User: The target is a DUF4254 domain-containing protein from a Gammaproteobacteria bacterium.

Target sequence: MPASPSRFRQFRADIRRLIAEIENCMHARPQESDREYSLQVEVFEERCNHAERLAQEIAKDEQTLWGLRDGDARRLQDSLRLSLDYFRPEGRSDG

Starting nanobody, numbered sequentially along its chain: DVQLVESGGGLVQPGGSLRLSCAASGRLSRINVLGWFRQAPGKAREFVVAIDSLGDINDAVSLEGRFTISRDNAKNTVYLQINSLRPEDTAVYYCASIDGYDDGDLPDESTYDYWGQGTLVTVSS

The two are predicted to dock like this:
């Protein structure tokens, strides 16, 4: 049977999808004059920087580092989901 | 707009090594791909290797692991280390980029949005 894709590769795919979705939401409905919105943009940027650093670090030696850092990876993914929740349009319905 | 500038090409002897650089400037989405293609005289341009902003690498099987890519996201710069150089590696090496999320075919050059002007590598003794 063929081997399953690595969990690290799946993590990177999930992060790519999350960041792209958040950016699409930001471009569709910017709220530049709102102080809370500006703070959330800064939080998102830091979460992206963290994701890039963590992924690049693990990529240097996936066999050794994934098992040590997969908890950090999951927590980071969860933090990006919080950004997605904020930037999604409120009250959206598929009427 | 994204501009790609390659450097590091030159004349090397067979068995030698060379390190190419590609600096990307302008606005590039956080999720992107930087890659290398090459074109030998009289031949079609061929895929060498690509790396995305999260460190996922896709390389051409035919290169037998002699090419190593790395990137520095803070500088938006990708590096290509070429080892055990052979005369058939003589080519113009092009940097290319994909802006944004992409689940396309990374070896397919039509997938890439931006291209550098190339840097010449000549392998001869």
């Amino acid at each position: 049977m063929p081997a399953s894709p690595s969990r690290f590769r799946q993590f990177r795919a999930d992060i790519r999808r999350l960041i792209a979705e958040i950016e699409n939401c930001m471009h569709a409905r910017p709220q530049e004059s709102d102080r809370e919105y500006s703070l959330q943009v800064e939080v998102f940027e830091e979460r992206c920087n963290h994701a890039e650093r963590l992924a690049q670090e693990i990529a240097k030696d996936e066999q050794t580092l994934w098992g040590l850092r997969d908890g950090d990876a999951r927590r980071l993914q969860d933090s990006l989901r919080l950004s997605l929740d904020y930037f999604r349009p409120e009250g959206r319905s598929d009427g | 707009d994204v501009q790609l500038v390659e450097s590091g090409g030159g004349l090397v002897q067979p068995g030698g090594s060379l390190r190419l650089s590609c600096a990307a400037s302008g606005r590039l989405s956080r999720i992107n791909v930087l890659g290398w293609f090459r074109q030998a005289p009289g031949k079609a341009r061929e895929f060498v290797v690509a790396i995305d902003s999260l460190g996922d690498i896709n390389d051409a099987v035919s290169l037998e692991g002699r090419f190593t890519i790395s990137r520095d996201n803070a500088k938006n710069t990708v590096y290509l280390q070429i080892n055990s150089l052979r005369p058939e590696d003589t080519a113009v090496y092009y940097c290319a980029s994909i802006d944004g999320y992409d689940d396309g075919d990374l070896p397919d050059e039509s997938t890439y949005d931006y291209w550098g002007q190339g840097t010449l590598v000549t392998v001869s003794s």

Reply: Nothing here is measured in a lab: the structures and outcomes are all computed predictions.

User: In the first round, is the binder variant Arg27Tyr + Arg30Gln a predicted improvement over its parent, the starting design?

Reply: No, it's a step backward. In the parent, binder Arg30 in CDR1 rests against target Cys48, hydrogen-bonds to target Asn49 and forms a salt bridge with target Glu52, while binder Arg27 only grazes target His27. The variant cannot be placed reliably on the target. Losing the salt bridge is a plausible cause, but the two substitutions are not separated here.

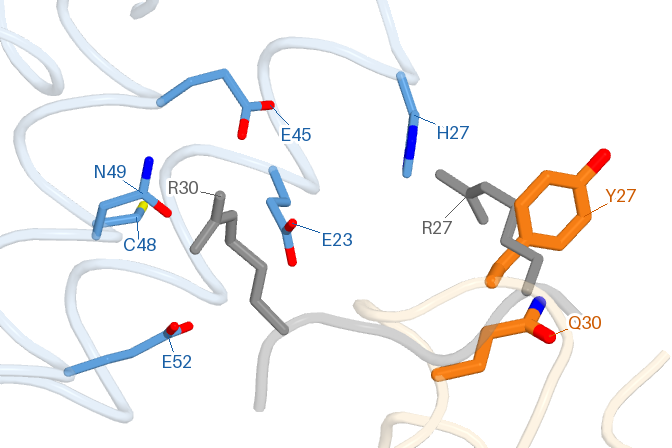
Arg27Tyr + Arg30Gln on the parent's pose, with old side chains gray, new ones orange and target residues, including His27, Cys48, Asn49 and Glu52, blue. Throughout, dashed lines are the polar contacts of just the one model drawn; a bond that most other predictions lack is treated as absent in the text.

User: Is Arg30Asn alone predicted to be deleterious to binding?

Reply: Yes, deleterious, and no dependable pose emerges. Asparagine can form hydrogen bonds, but it is neutral and much shorter than arginine. It cannot keep the salt bridge to target Glu52 and probably falls short of target Asn49.

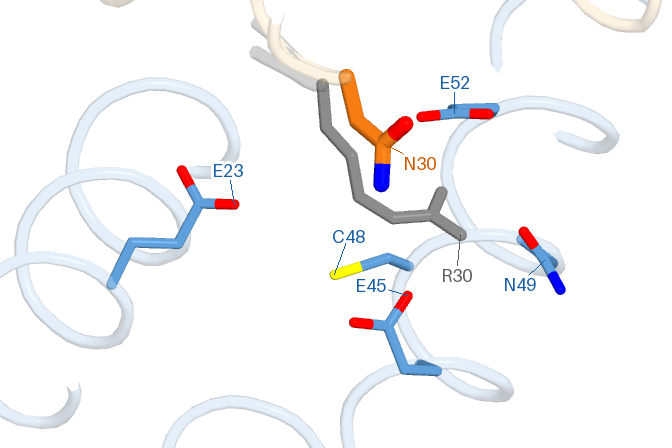
Arg30Asn on the parent's pose, near target Cys48, Asn49 and Glu52.

User: Up, down, or flat: predicted binding after Gly100Ser?

Reply: Down. Binder Gly100 in CDR3 has no lasting contact with the target, and the variant's placement is uncertain, so contacts don't explain this. Glycine may allow a loop shape that serine disfavors.

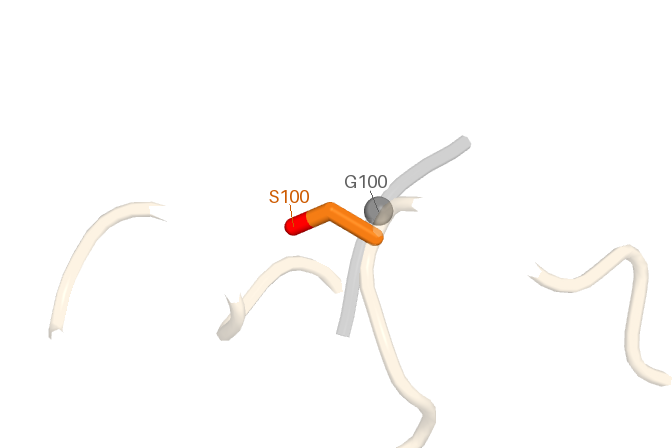
Gly100Ser on the parent's pose, with no target residue close enough to draw.

User: True or false: with Arg30Leu, the binder is no longer expected to bind as well as the parent.

Reply: True, it is predicted to bind less well, and its position is unresolved. Leucine could in principle offer target Cys48 a nonpolar surface, but it has nothing for the polar groups of target Asn49 and Glu52. Hydrophobic bulk alone seems insufficient here.

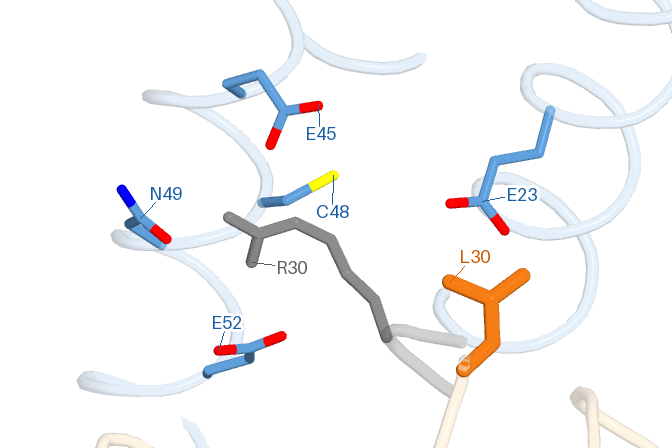
Arg30Leu on the parent's pose, beside target Cys48, Asn49 and Glu52.

User: Does Leu54Tyr improve on the parent's predicted binding?

Reply: No, it's a step backward. Binder Leu54 in CDR2 nestles among target Arg12, Ile15, Glu52 and Ala55. With tyrosine there is no reliable pose, perhaps because its long, rigid ring does not fit a space that suits leucine.

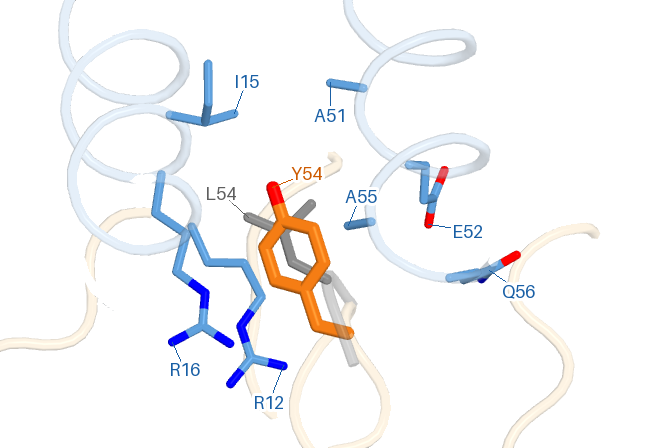
Leu54Tyr among target Arg12, Ile15, Glu52 and Ala55.

User: Is Leu54Phe + Asp56Glu deleterious to modelled binding?

Reply: Yes, deleterious, with no clear placement. In the parent, binder Asp56 in CDR2 forms salt bridges with target Arg9, Arg12 and Arg16. Glutamate keeps the charge but carries it farther out, while phenylalanine puts another ring at binder position 54. Either could spoil the fit.

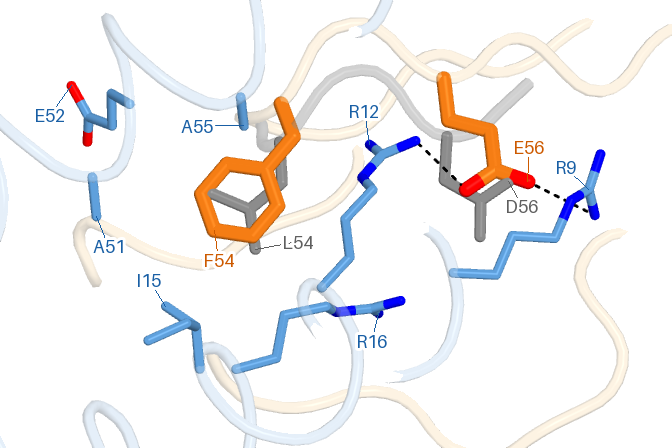
Leu54Phe + Asp56Glu with target Arg9, Arg12, Ile15 and Arg16.

User: Is predicted binding up, down, or flat after Leu106Arg?

Reply: Up by a large margin, and this variant becomes the parent. Binder Leu106 in CDR3 has no steady contact, and the new arginine lies near target Arg16, a pairing of like charges that cannot itself explain the gain. The additions are elsewhere: binder Asp52 now packs against target Arg16, binder Asp56 against target Arg9, and the backbone of binder Ile57 hydrogen-bonds to that same Arg9. The benefit may be indirect, through better seating of the loops.

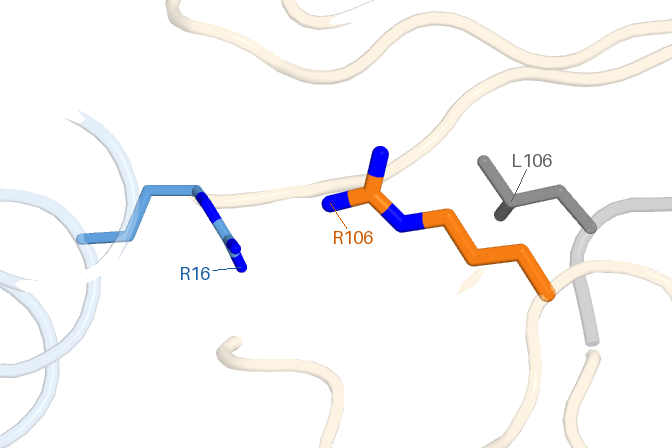
Leu106Arg beside target Arg16.

User: True or false: with Ile31Val, predicted binding falls below the parent's.

Reply: False; it is predicted to bind better now, and Ile31Val is carried forward. Binder Ile31 in CDR1 lies against target Arg16 and Ile19. Valine keeps both contacts and adds target Ala20. Binder Ser29 and the backbone of binder Arg30 also gain hydrogen bonds to target Glu23, and binder Leu54 reaches target Ala51. Being one carbon smaller, valine may let the loop settle closer to the target helix.

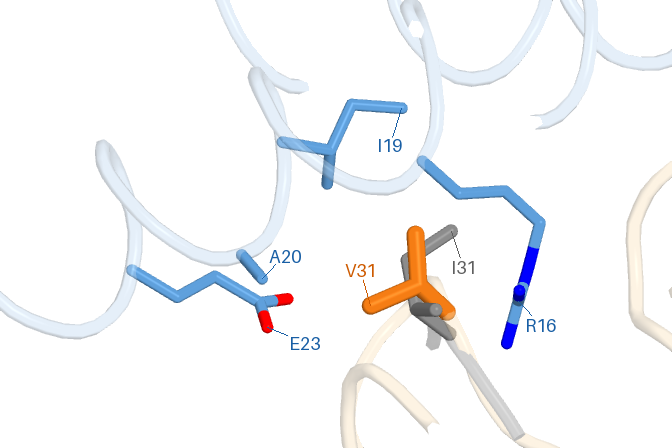
Ile31Val with target Arg16, Ile19, Ala20 and Glu23.

User: Is Ser29Asp a predicted improvement over this new parent?

Reply: No, it's a large step backward. Binder Ser29 hydrogen-bonds to target Glu23, and the variant has no trustworthy pose. Aspartate replaces a hydrogen-bond donor with a negative charge, which probably repels the glutamate.

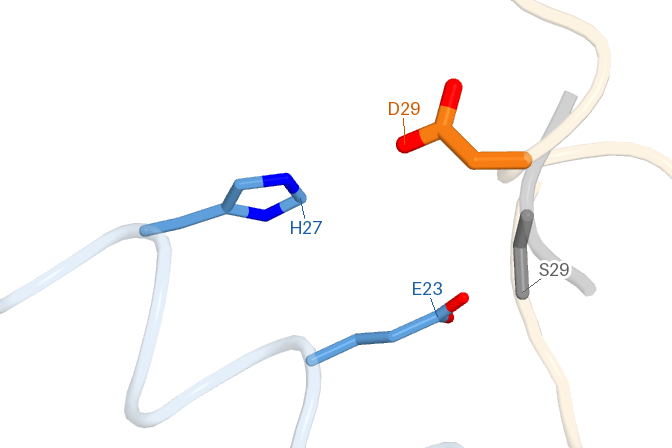
Ser29Asp on the parent's pose, near target Glu23 and His27.

User: Is Asp102Ser + Asp113Lys expected to harm binding?

Reply: Yes, it is strongly deleterious in the prediction. Both positions are in CDR3. In the parent, binder Asp102 forms a salt bridge with target Arg16, whereas binder Asp113 has no regular target partner. The variant cannot be placed with confidence. Serine gives up the bridge, but the charge reversal at 113 could also disturb the loop, so neither takes the blame alone.

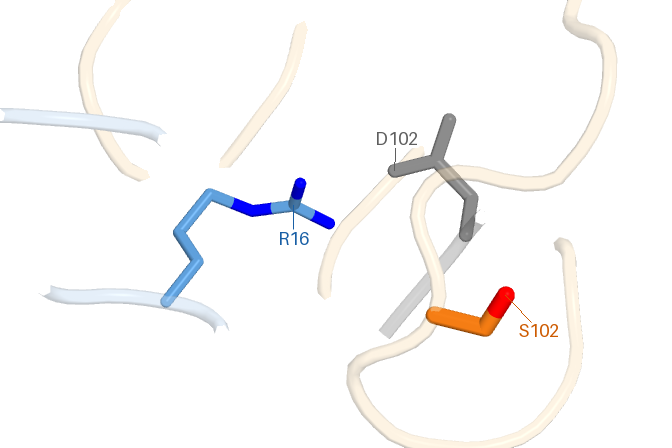
Asp102Ser on the parent's pose, beside target Arg16.

User: Up, down, or flat: computed binding after Arg30Asn on the current parent?

Reply: Far down. Binder Arg30 now forms salt bridges with both Glu45 and Glu52 of the target, alongside its contacts with target Glu23, Cys48 and Asn49. Asparagine again leaves the pose unresolved. As with glutamine and leucine, the likely shortcoming is the lack of a positive charge on a long side chain.

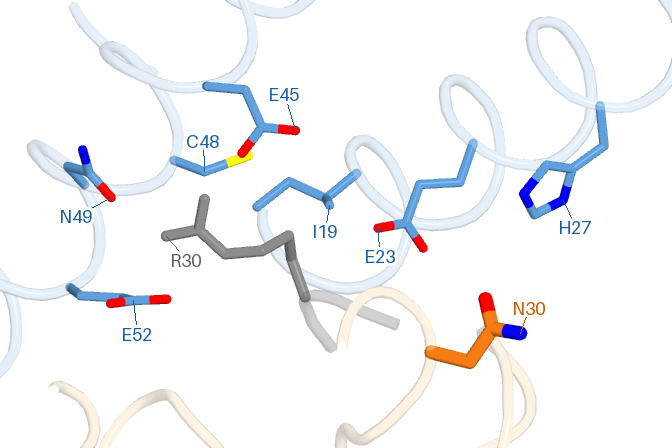
Arg30Asn on the parent's pose, with target Glu23, Glu45, Cys48, Asn49 and Glu52.

User: True or false: with Asp56Leu, the binder is predicted to bind less well than the parent.

Reply: True, predicted binding is weaker. Leucine still lies against target Arg9 and Arg12, but the aspartate's salt bridges to both are gone. Since the packing survives, the negative charge appears to be what is missed.

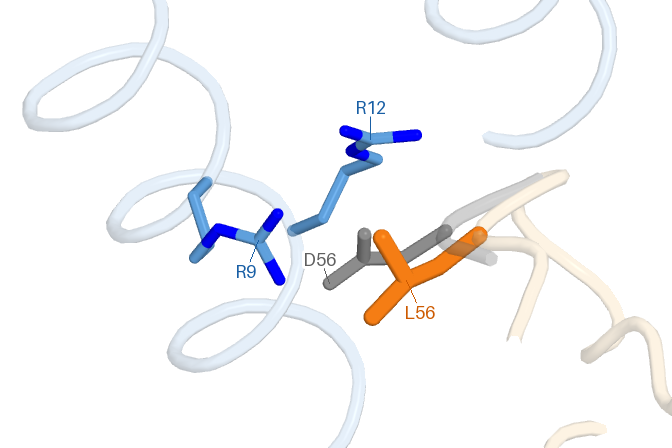
Asp56Leu with target Arg9 and Arg12.

User: Is the Asp52Ile variant an improvement in modelled binding?

Reply: No, it's a major step backward. Binder Asp52 in CDR2 both touches target Arg16 and pairs with its charge, and isoleucine keeps only the touch. The pose shifts, binder Gly55 loses its backbone hydrogen bond to target Arg12, and binder Asp56 loses its packing and salt bridge with target Arg9. The bridge at 52 thus seems to hold the rest of CDR2 in place.

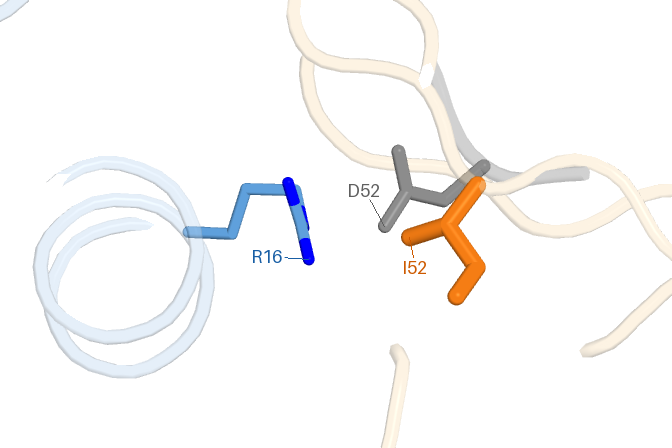
Asp52Ile beside target Arg16, with the parent laid onto the variant's pose.

User: Is Asn58Thr + Asp113Lys deleterious to predicted binding?

Reply: Yes, severely. Neither binder residue has a steady contact with the target in the parent, and the variant has no reliable pose, so contacts offer no explanation. Asp113Lys now appears in two poorly faring pairs, which makes it a suspect without isolating it.

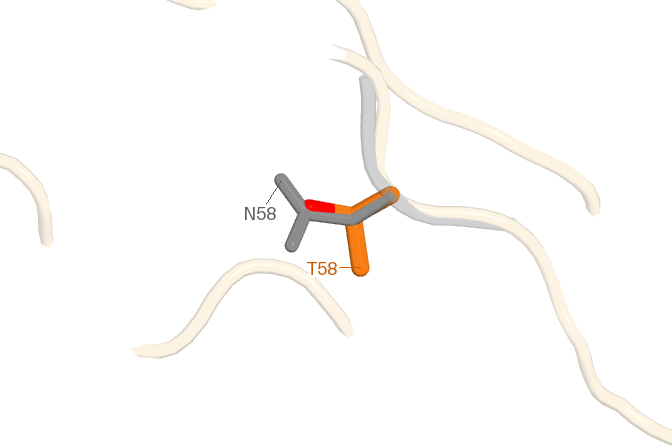
Asn58Thr on the parent's pose, with no target residue within drawing range.

User: Does Ser29Thr send predicted binding up, down, or leave it flat?

Reply: Down. Threonine retains a hydroxyl, yet it only brushes target Glu23, and serine's hydrogen bond is lost. Its extra methyl group may keep the hydroxyl from pointing toward the glutamate.

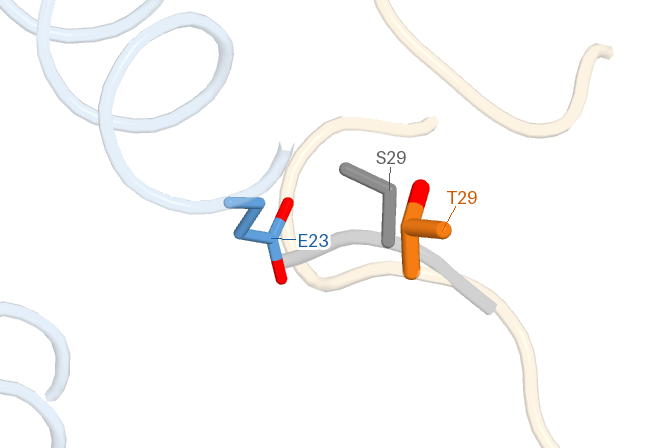
Ser29Thr beside target Glu23.

User: True or false: with Leu34Ala + Asp108Ser, the binder no longer matches the parent's predicted binding.

Reply: False; it is expected to bind better, and both substitutions join the parent. Neither binder position, 34 in CDR1 or 108 in CDR3, makes a lasting target contact before or after, so contacts don't account for the gain. An effect on loop shape is possible, and neither substitution can be credited alone.

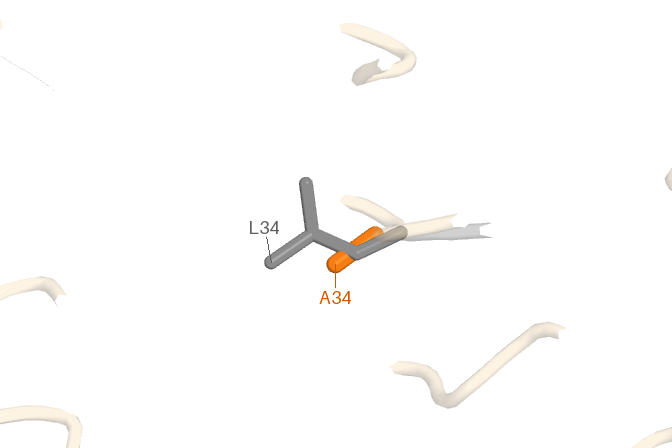
Leu34Ala, with no target residue near enough to show.

User: Is Ser29Thr + Ser53Glu a predicted improvement over that parent?

Reply: No, it's a big step backward, and the variant's placement is uncertain. Ser29Thr alone costs the hydrogen bond to target Glu23 in the previous parent. Binder Ser53 in CDR2 only skims target Arg16 and Glu52, and a glutamate there might crowd the interface or repel that Glu52. This could explain the steeper drop, though Ser53Glu is not seen alone.

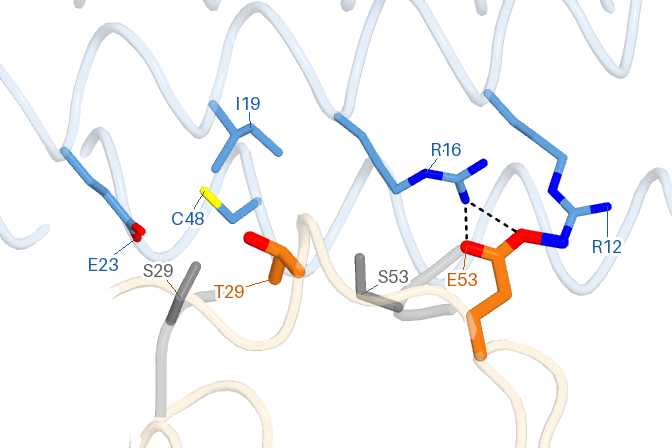
Ser29Thr + Ser53Glu with target Arg12, Arg16, Ile19, Glu23 and Cys48.

User: Is Arg106Thr predicted to be deleterious to binding?

Reply: Yes, deleterious. Threonine removes the like charge near target Arg16 and makes no steady contact of its own, but the salt bridge from binder Asp102 to target Arg16 disappears too. Binder Arg106 may help position that aspartate, which would fit its advantage over both leucine and threonine.

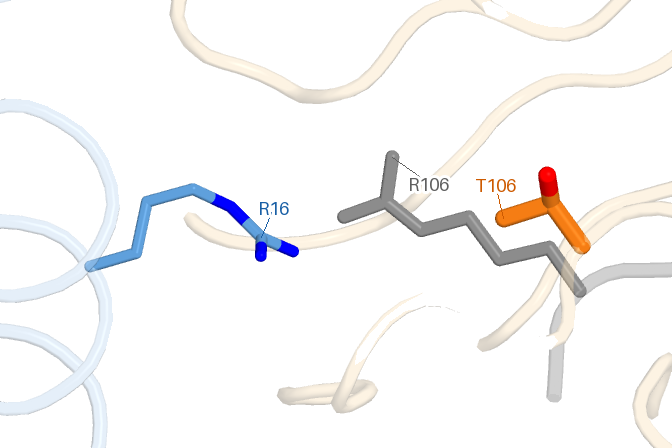
Arg106Thr near target Arg16.

User: Up, down, or flat: expected binding after Asn58Thr alone?

Reply: Flat, so the parent stays. Neither side chain at this CDR2 position engages the target steadily. That points to Asp113Lys as the likelier cause of the drop in the round that pairs them, although the parent has changed since.

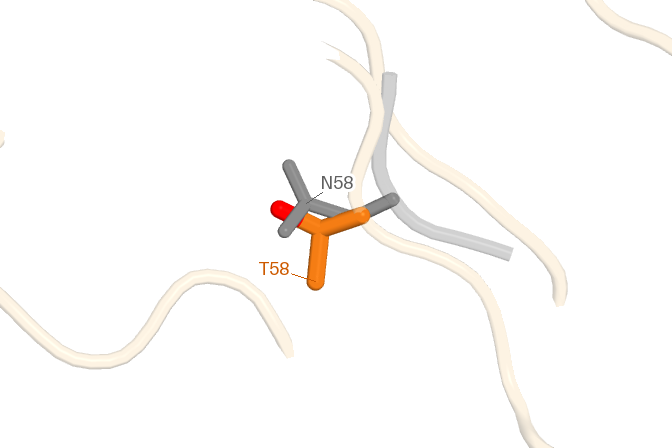
Asn58Thr, with no target residue close enough to appear.

User: Which design is best overall?

Reply: The one carrying Ile31Val + Leu34Ala + Leu106Arg + Asp108Ser. It is predicted to bind far better than the starting design, and its interface is modelled with confidence.

Final sequence: DVQLVESGGGLVQPGGSLRLSCAASGRLSRVNVAGWFRQAPGKAREFVVAIDSLGDINDAVSLEGRFTISRDNAKNTVYLQINSLRPEDTAVYYCASIDGYDDGDRPSESTYDYWGQGTLVTVSS

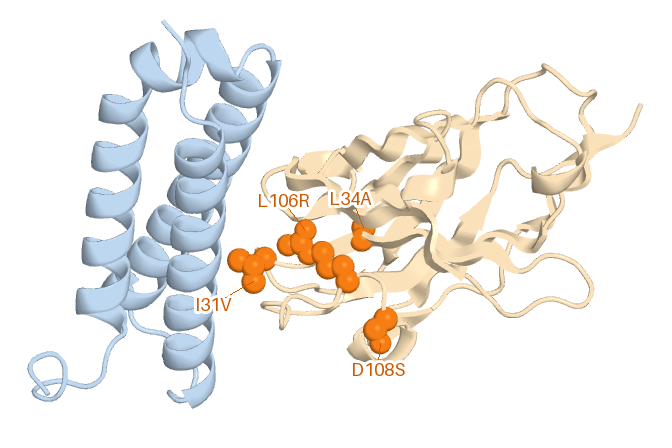
The whole final complex, with the target pale blue, the binder pale orange and the side chains that differ from the start as orange spheres.

User: What does this target want from a binder?

Reply: The predictions favor acidic side chains facing the target's helical run of arginines. Binder Asp52 and Asp102 pair with target Arg16, and binder Asp56 with target Arg9 and Arg12. The target's acidic patch, Glu45 and Glu52, calls for the opposite: a long, positive arginine at binder position 30.

Between these charges, modest nonpolar side chains do best, with binder Val31 against target Arg16, Ile19 and Ala20, and binder Leu54 against target Ile15, Ala51, Ala55 and their neighbors. Serine at binder position 29 suits target Glu23. Binder Tyr101 on target Arg16, Arg17 and Ala20, the backbone of binder Gly55 on target Arg12, and binder framework residue Asn73 on target Glu52 complete the interface, though no round varies them. The predictions also favor binder Arg106, Gly100 and the Ala34 and Ser108 pair, apparently for indirect reasons.

On the binder, they disfavor neutral replacements for Arg30, nonpolar ones for Asp52 or Asp56, tyrosine at 54, and aspartate or threonine at 29. Lysine at 113, glutamate at 53 and phenylalanine at 54 also warrant caution, although that evidence comes only from paired substitutions.